The target is nucleolar protein 8, with the sequence: MEKKKVSKRLYVGGLGHTVSKAELQERFGKFGRVLDVEIITRKDEQGNPTKTFAYITVSSSESDLRKCISILNKTKWGGRTLQIEFAKESFLHRIKTKK

The starting binder is a nanobody, numbered sequentially along its chain: QVQLQESGGGLVQPGGSLRLSCAASGLISRYPFIGWFRQAPGKEREFVAMISWRSGGTDYADSVKGRFTISRDNGKNTVYLQMDSLKPEDTAVYYCAAGRRYDGYLNEASSYDSWGQGTQVTVSS

The predicted pose of the binder on its target:
């Protein structure tokens, strides 16, 4: 019996600035089909990286998406602590100001 | 801020094929996803397929999986829906839609803020 499938976007914080799309696809792909990965690195006035995060779009069941967050959130990856949640609209405002 | 124009609808026999196009213009970069939805008379608008401009990643409603293929041509800012093995149940007005919401379900119409005018697909003998 198939579970009902949804497509949702996850926010993933706590990433190093050298993180690759392939690494994120491999890790999050265990919980569903990864449809898109958008990696964003904020920089200071001197161009130095200050914060890296990603939005990852996953097609899966609601329960498997919640499991993904439960298993991976607040875990260590590359010496950093992952912060994972369902994405929120606040990111849209920053995209508008960049363009 | 993004304008969408569907084309390619028409009348086709059961088992036939059609290819729909959705031409996008305007601030396309602010809309990472394009979806196709359809609405039959007396029914609610339902999800058909979606694609990401960036990755080409796709998702489909179960009712069309294996028969429909969504694709993109980023050079033409156009998304296509190839519809094969058409059935009378596929008869509907087909809409393309652009979505930029981060907190919604990408397989639901409420996550899409810009819509085309629709193109009629009729499958009958």
């Amino acid at each position: 019996m198939e579970k009902k499938k949804v497509s949702k976007r996850l926010y993933v914080g706590g990433l190093g600035h050298t993180v690759s799309k392939a690494e994120l696809q491999e890790r999050f792909g265990k919980f569903g089909r990864v449809l898109d990965v958008e990696i964003i690195t904020r920089k200071d006035e001197q161009g130095n990286p200050t914060k890296t995060f990603a939005y990852i779009t996953v097609s899966s069941s609601e329960s498997d998406l919640r499991k993904c967050i439960s298993i991976l959130n607040k875990t260590k990856w590359g010496g950093r602590t992952l912060q994972i949640e369902f994405a929120k609209e606040s990111f849209l405002h920053r995209i508008k100001t960049k363009k | 801020q993004v304008q969408l124009q569907e084309s390619g609808g028409g009348l086709v026999q059961p088992g036939g094929s059609l290819r729909l196009s959705c031409a996008a213009s305007g601030l396309i970069s602010r809309y990472p996803f394009i979806g196709w939805f359809r609405q039959a008379p007396g029914k609610e608008r339902e999800f058909v397929a979606m694609i990401s401009w960036r990755s080409g990643g796709t998702d489909y409603a179960d009712s069309v999986k294996g028969r429909f293929t969504i694709s993109r041509d980023n050079g033409k800012n156009t998304v296509y829906l190839q519809m094969d093995s058409l059935k009378p149940e596929d008869t509907a007005v087909y809409y393309c839609a652009a979505g930029r919401r981060y907190d919604g379900y990408l397989n639901e119409a409420s996550s899409y803020d810009s819509w085309g005018q629709g193109t009629q697909v009729t499958v009958s003998s």

All structures and effects on binding described here are computational predictions, not measurements.

## Mutant 1: Ser52Asn and Asn107Lys

By prediction, the paired replacements Ser52Asn and Asn107Lys severely compromise binding. In the starting design, Ser52 of CDR2 hydrogen-bonds to target Asp36, and Asn107 of CDR3 to the target backbone at Lys5 and Ser7. The mutant cannot be placed reliably on the target. Longer side chains may spoil these close polar fits, but neither replacement can be blamed separately.

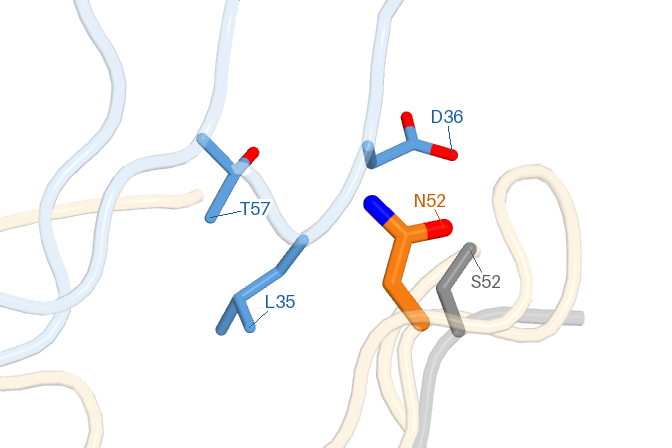
Ser52Asn is shown near target Leu35, Asp36 and Thr57, with the old side chain gray, the new one orange and target residues blue. Each close-up shows one of several predicted models, with close polar atoms joined by dashes; some don't hold up in repeat predictions, and the text doesn't count them.

## Mutant 2: Arg54Val

The binder is changed by Arg54Val, and a large impairment of binding is predicted. Arg54 of CDR2 forms salt bridges with Asp36 and Glu38, two acids on one target strand. Valine has neither the charge nor the reach for this, which may be why no dependable complex emerges.

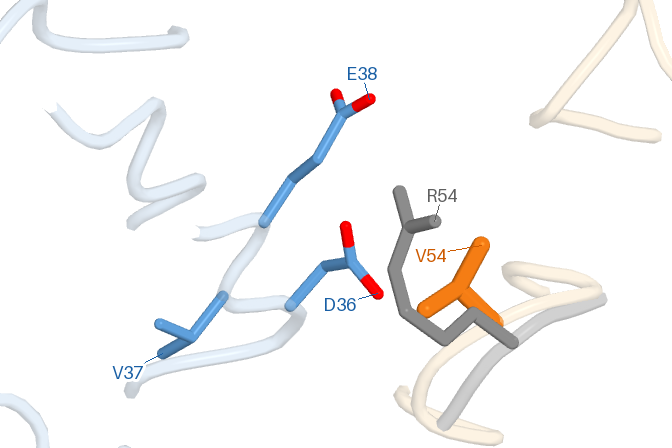
Arg54Val is shown beside target Asp36, Val37 and Glu38.

## Mutant 3: Pro32Val

If Pro32Val is applied, binding is expected to go down. Pro32 only grazes target Arg9, so direct contacts hardly explain why the mutant's placement becomes uncertain. The proline ring may instead help hold CDR1 in shape.

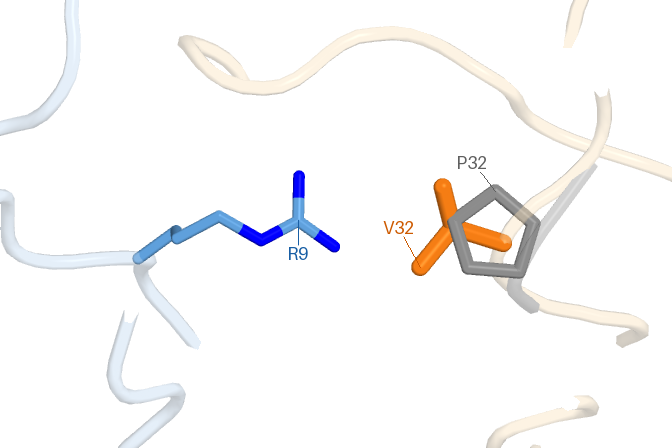
Pro32Val is shown with target Arg9.

## Mutant 4: Arg54Gly and Asp59Gly

Together, Arg54Gly and Asp59Gly appear in the model to weaken binding greatly, and no credible complex results. Besides the salt bridges of Arg54, the binder gives up the side chain of Asp59, which pairs with target Arg33 and hydrogen-bonds to target Ser7 and Ser59. Two glycines may also loosen CDR2. The individual costs are unresolved.

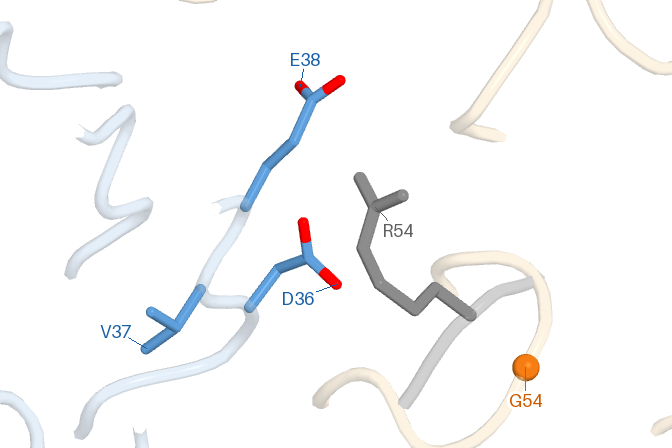
Arg54Gly is shown beside target Asp36, Val37 and Glu38.

## Mutant 5: Gly99Asn and Asp103Glu

CDR3 receives Gly99Asn and Asp103Glu, and the predicted result is a large enhancement of binding. Gly99 makes no consistent contact, whereas Asn99 hydrogen-bonds to target Arg9. Glu103 rests against target Lys88 and Glu89 as the aspartate does, giving up a backbone hydrogen bond to Lys8 but escaping the close approach to the like charge of Glu89. The binder's Arg101 backbone also gains a bond to target Arg9, and its Tyr102 meets target Leu92.

Added hydrogen bonding and reduced repulsion could both contribute. Both replacements are carried forward in the new incumbent, the best design so far.

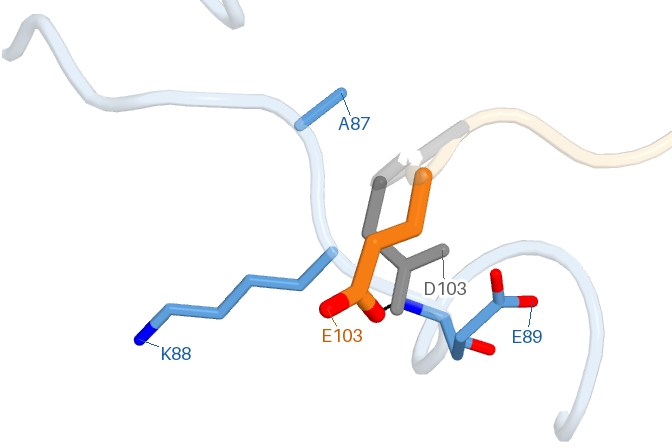
Asp103Glu is shown with target Ala87, Lys88 and Glu89.

## Mutant 6: Ser55Tyr

With Ser55Tyr, predicted binding goes up. The CDR2 serine hydrogen-bonds to target Asp36 and the backbone of Leu35. Tyrosine instead lies across the target strand from Val34 to Val37 and reaches Lys21 in a helix. The binder's Phe33 and Met50 now also touch target Leu35, and Gly57 pairs with its backbone, although Phe33 leaves target Arg9. Broad packing seems to be worth more here than the serine's polar bonds, and Tyr55 joins the incumbent.

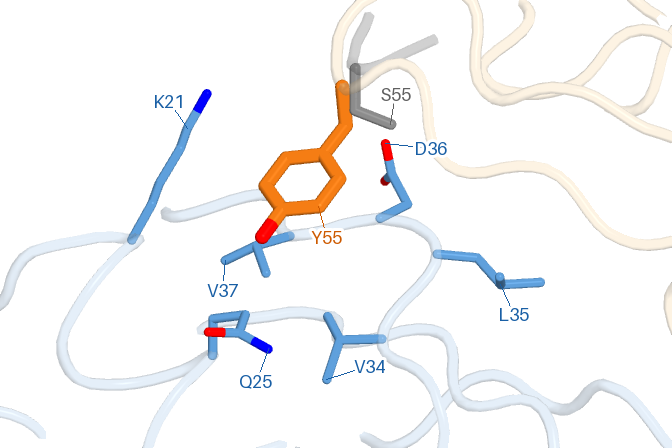
Ser55Tyr is shown with target Lys21, Gln25 and Val34 through Val37.

## Mutant 7: Phe33Tyr

According to the calculation, Phe33Tyr sharply compromises binding. Phe33 of CDR1 sits against target Leu35, Asp36 and Thr57, while tyrosine merely brushes the last two. The added hydroxyl probably lacks room or a partner and displaces the ring.

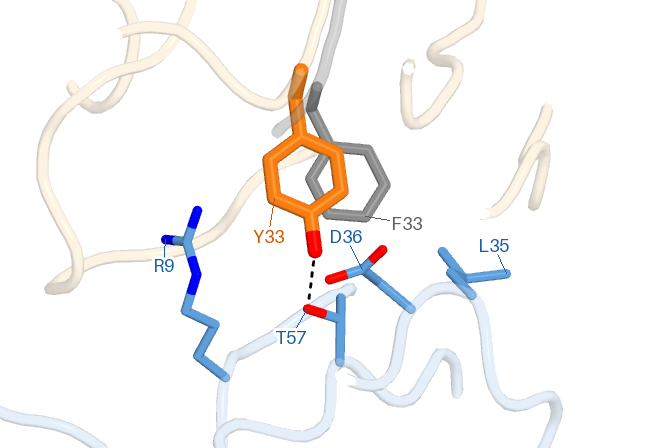
Phe33Tyr is shown with target Arg9, Leu35, Asp36 and Thr57.

## Mutant 8: Tyr102Thr

The binder is changed by Tyr102Thr, with no net effect on predicted binding. Tyr102 of CDR3 contacts the target's Arg9, Tyr55 and Ala87 and hydrogen-bonds to its Glu38 and Glu89. Threonine loses the Glu38 bond, but adds a backbone bond to Arg9, a further bond to Glu89 and contact with Lys88. Meanwhile the binder's Arg54 loses both salt bridges. Gains and losses apparently cancel, and the incumbent keeps Tyr102.

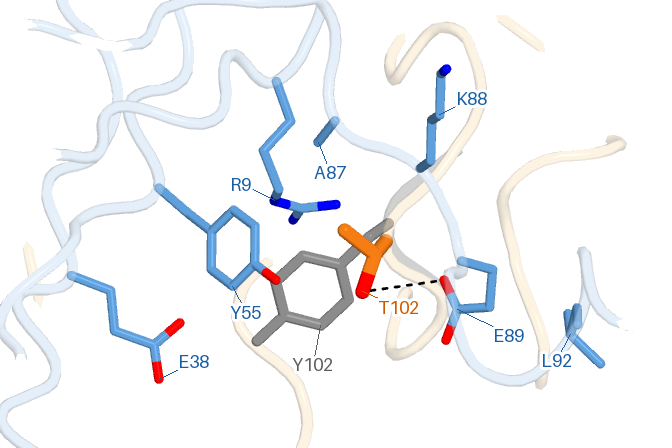
Tyr102Thr is shown with target residues including Arg9, Glu38, Tyr55 and Glu89.

## Mutant 9: Asn107Leu

If Asn107Leu is introduced, binding is expected to fall steeply. Asn107 touches target Val6 and hydrogen-bonds to the backbone of Ser7. Leucine, similar in size but without the amide, only leans on target Lys5. The binder shifts, and its Phe33 comes away from target Asp36 and Thr57. The amide probably helps fix CDR3 along the target backbone.

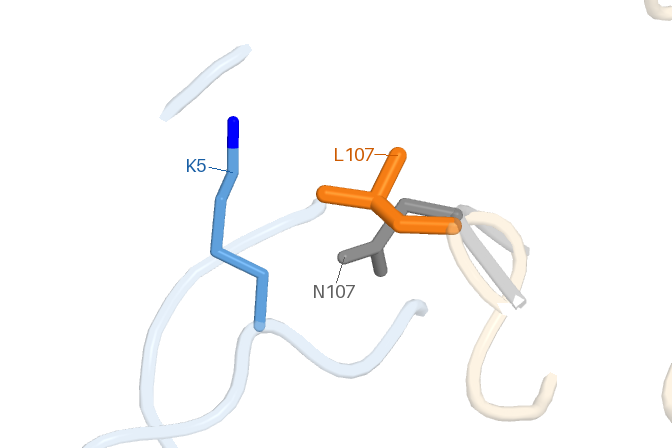
Asn107Leu is shown with target Lys5.

## Mutant 10: Gly104Leu

In the model, Gly104Leu is very damaging to binding. Gly104 of CDR3 makes only glancing contact with target Ser7 and Lys8. Leucine gains a backbone bond to Ser7, but the binder moves, and its Phe33 and Ser52 lose contact with target Asp36. A side chain here may be accommodated only at the expense of the fit elsewhere.

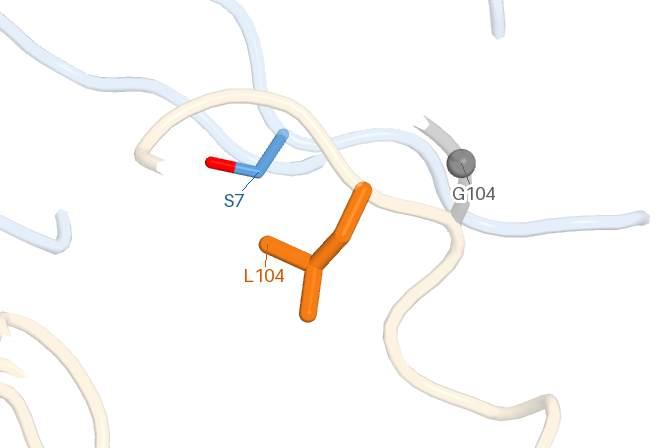
Gly104Leu is shown with target Ser7.

## Mutant 11: Phe33Thr

The replacement is Phe33Thr, and what follows is a predicted impairment of binding. Threonine trades the ring's packing against target Leu35, Asp36 and Thr57 for a hydrogen bond to Arg9. The binder's Leu106 gains contact with that arginine, while its Asp59 loses a salt bridge to target Lys5. Taken with Phe33Tyr, this suggests a site suited to a plain nonpolar ring.

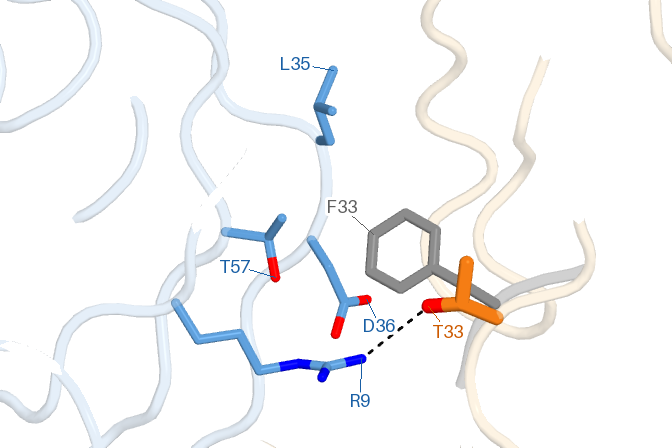
Phe33Thr is shown with target Arg9, Leu35, Asp36 and Thr57.

## Mutant 12: Tyr105Glu

If Tyr105Glu is applied, computed binding drops far below the incumbent's. Tyr105 of CDR3 covers target Val6, Lys8 and Glu62 and hydrogen-bonds to the last. Glutamate keeps only the Val6 contact and forms a salt bridge with target Lys4, while the binder's Asn107 loses its hold on target Val6 and Ser7. An exposed ion pair seems a poor exchange for the ring, even on this lysine-rich segment.

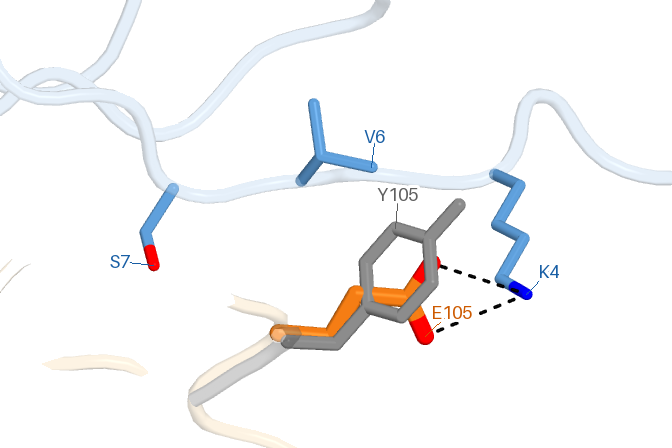
Tyr105Glu is shown with target Lys4, Val6 and Ser7.

## Mutant 13: Gly57Trp and Leu106Gly

By prediction, Gly57Trp with Leu106Gly greatly compromises binding, leaving no trustworthy arrangement of the partners. Both binder positions pair backbone to backbone with the target, Gly57 with Leu35 and Leu106 with Ser7, and the leucine also touches target Ser7 and Lys8. Tryptophan may crowd the first site while glycine empties the second, but either could be responsible.

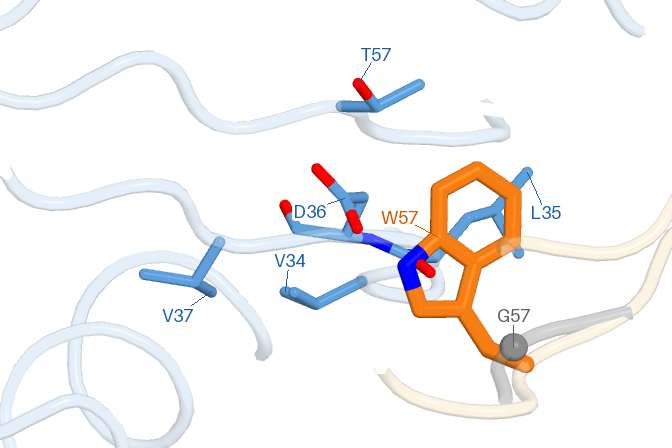
Gly57Trp is shown with target Val34 through Val37 and Thr57.

## Mutant 14: Leu106Tyr

The binder is changed by Leu106Tyr, and enhanced binding is predicted. The backbone partner of this CDR3 position moves from target Ser7 to Lys5. Where leucine touches Ser7 and Lys8, tyrosine spans the target's Lys5, Val6, Ser7, Leu35 and Ser59, and hydrogen-bonds to Ser59.

The binder settles differently, bringing framework Phe47 against target Lys5 and Asp59 against target Lys5 and Arg33. Its Phe33 leaves target Asp36, and its Arg54 loses contacts with Asp36 and Glu38. A ring bridging several strands apparently outweighs these losses, and this mutant becomes the incumbent.

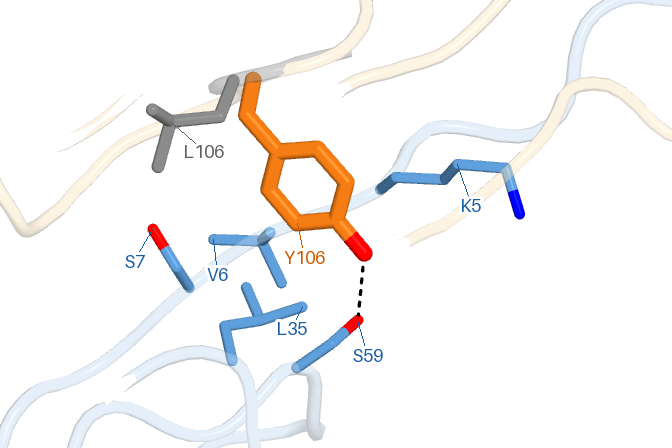
Leu106Tyr is shown with target Lys5, Val6, Ser7, Leu35 and Ser59.

## Mutant 15: Tyr106Arg

With Tyr106Arg, binding is expected to go down sharply. Arginine abandons the tyrosine's contacts with target Lys5, Val6, Leu35 and Ser59, lying instead against Ser7, Arg9 and Thr57. The binder shifts again, and its Phe47 and Asp59 leave target Lys5. Lost aromatic packing and repulsion from target Arg9 are both plausible causes.

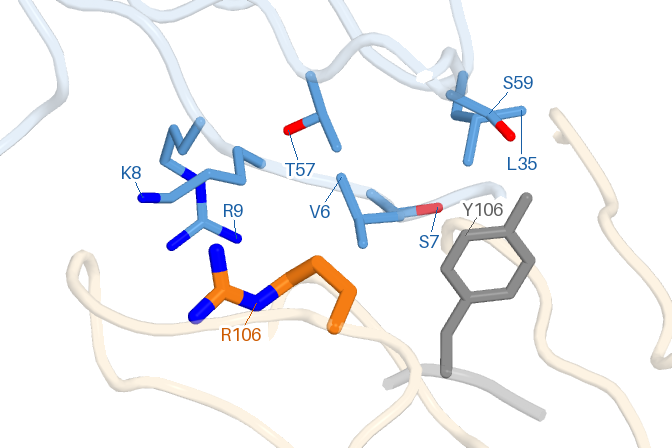
Tyr106Arg is shown with target Val6 through Arg9, Leu35, Thr57 and Ser59.

## Mutant 16: Glu103Ile

In the calculation, Glu103Ile appears to compromise binding severely, and the complex is no longer well defined. In the incumbent, Glu103 runs along target Ser7, Lys8 and Arg9 and hydrogen-bonds to the Arg9 backbone. Isoleucine's branched hydrocarbon cannot make that bond and probably suits this basic strand poorly.

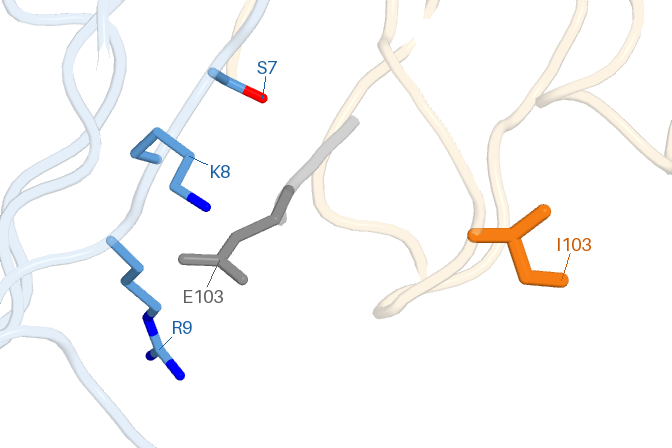
Glu103Ile is shown with target Ser7, Lys8 and Arg9.

## Mutant 17: Tyr55Thr

CDR2 receives Tyr55Thr, and a large impairment of binding is predicted, with no reliable placement on the target. Threonine retains a hydroxyl but is too small to cover target Lys21 and Val34 through Val37. Like the earlier comparison with serine, this points to the ring as the useful feature.

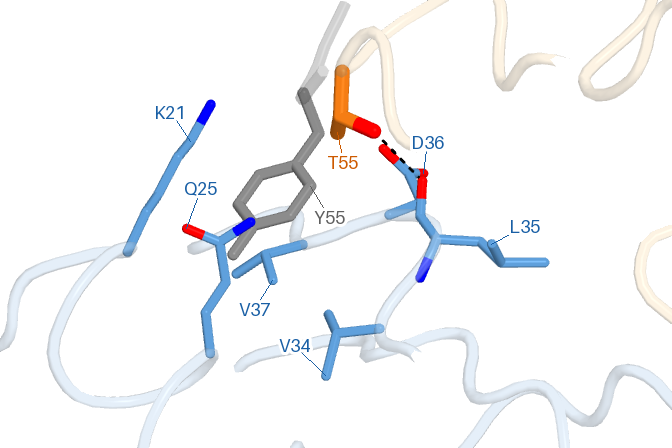
Tyr55Thr is shown with target Lys21, Gln25 and Val34 through Val37.

## Mutant 18: Glu103Asp

If Glu103Asp restores the starting residue, predicted binding falls a long way. Aspartate keeps the charge, the bond to the target's Arg9 backbone and the contact with Lys8, but no longer lies against Ser7 or Arg9. CDR2 gains hydrogen bonds, yet the binder's Phe33 loses target Thr57 and its Phe47 loses target Lys5. Glutamate's extra methylene evidently matters in this background, perhaps by setting the spacing between CDR3 and the strand.

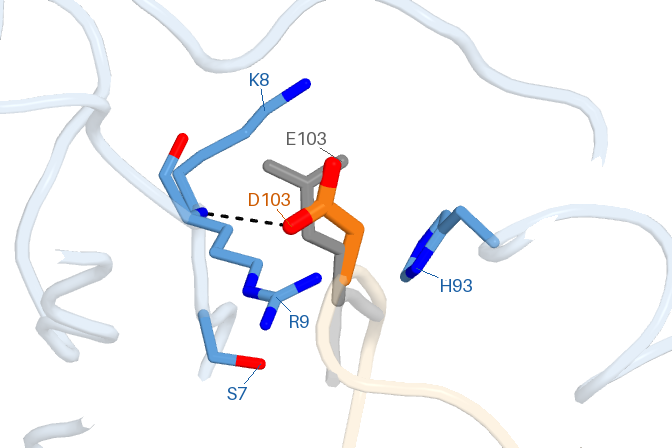
Glu103Asp is shown with target Ser7, Lys8, Arg9 and His93.

## Mutant 19: Gly104Pro

By prediction, Gly104Pro strongly compromises binding, and no convincing complex forms. Gly104 now hydrogen-bonds through its backbone to target Ser7. Proline lacks the amide hydrogen and restricts the chain. Together with Gly104Leu, this suggests that the position needs glycine's smallness or flexibility.

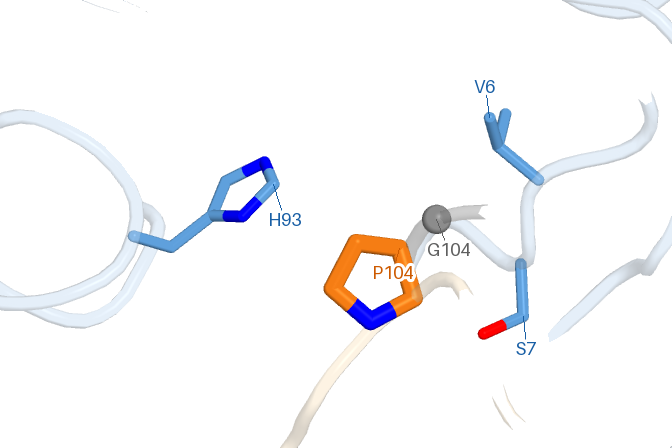
Gly104Pro is shown with target Val6, Ser7 and His93.

## The resulting design

The best design overall is mutant 14, which carries Ser55Tyr, Gly99Asn, Asp103Glu and Leu106Tyr. It is predicted to bind far better than the starting nanobody, through a confidently modelled interface.

Its sequence is: QVQLQESGGGLVQPGGSLRLSCAASGLISRYPFIGWFRQAPGKEREFVAMISWRYGGTDYADSVKGRFTISRDNGKNTVYLQMDSLKPEDTAVYYCAANRRYEGYYNEASSYDSWGQGTQVTVSS

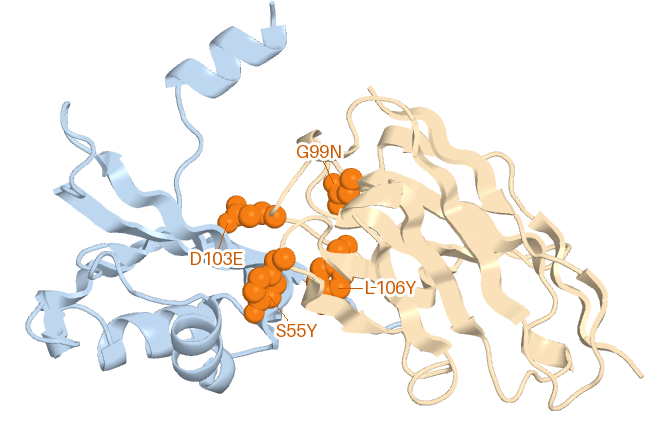
The final complex is shown with the target pale blue, the binder pale orange and the side chains that differ from the start as orange spheres.

## What the target asks of a binder

The predictions favor a binder that grips two stretches of the target. Along target Lys3 to Arg9, CDR3 supplies hydrogen bonds, mostly to the backbone. The preferred binder residues are a full-length glutamate at 103, glycine at 104, tyrosines at 105 and 106 for packing, and an asparagine amide at 107. Around target Leu35, the predictions favor aromatic cover from the binder's Phe33, Tyr55 and Tyr106, flanked by Ser52 bonding to target Asp36 and Asp59 pairing with target Lys5 and Arg33.

Binder position 102 tolerates threonine in the one setting tested. Pro32 and Arg54 are best retained on the early evidence, although neither is a steady contact in the final complex. Nor is Asn99, whose separate contribution is unknown.

The predictions argue against shrinking the rings at binder positions 33 and 55, adding a hydroxyl to Phe33, exchanging Tyr105 or Tyr106 for charged residues, making 103 or 107 nonpolar, and giving 104 a bulky or rigid side chain. A new hydrogen bond or salt bridge is not expected to help when it costs broader packing.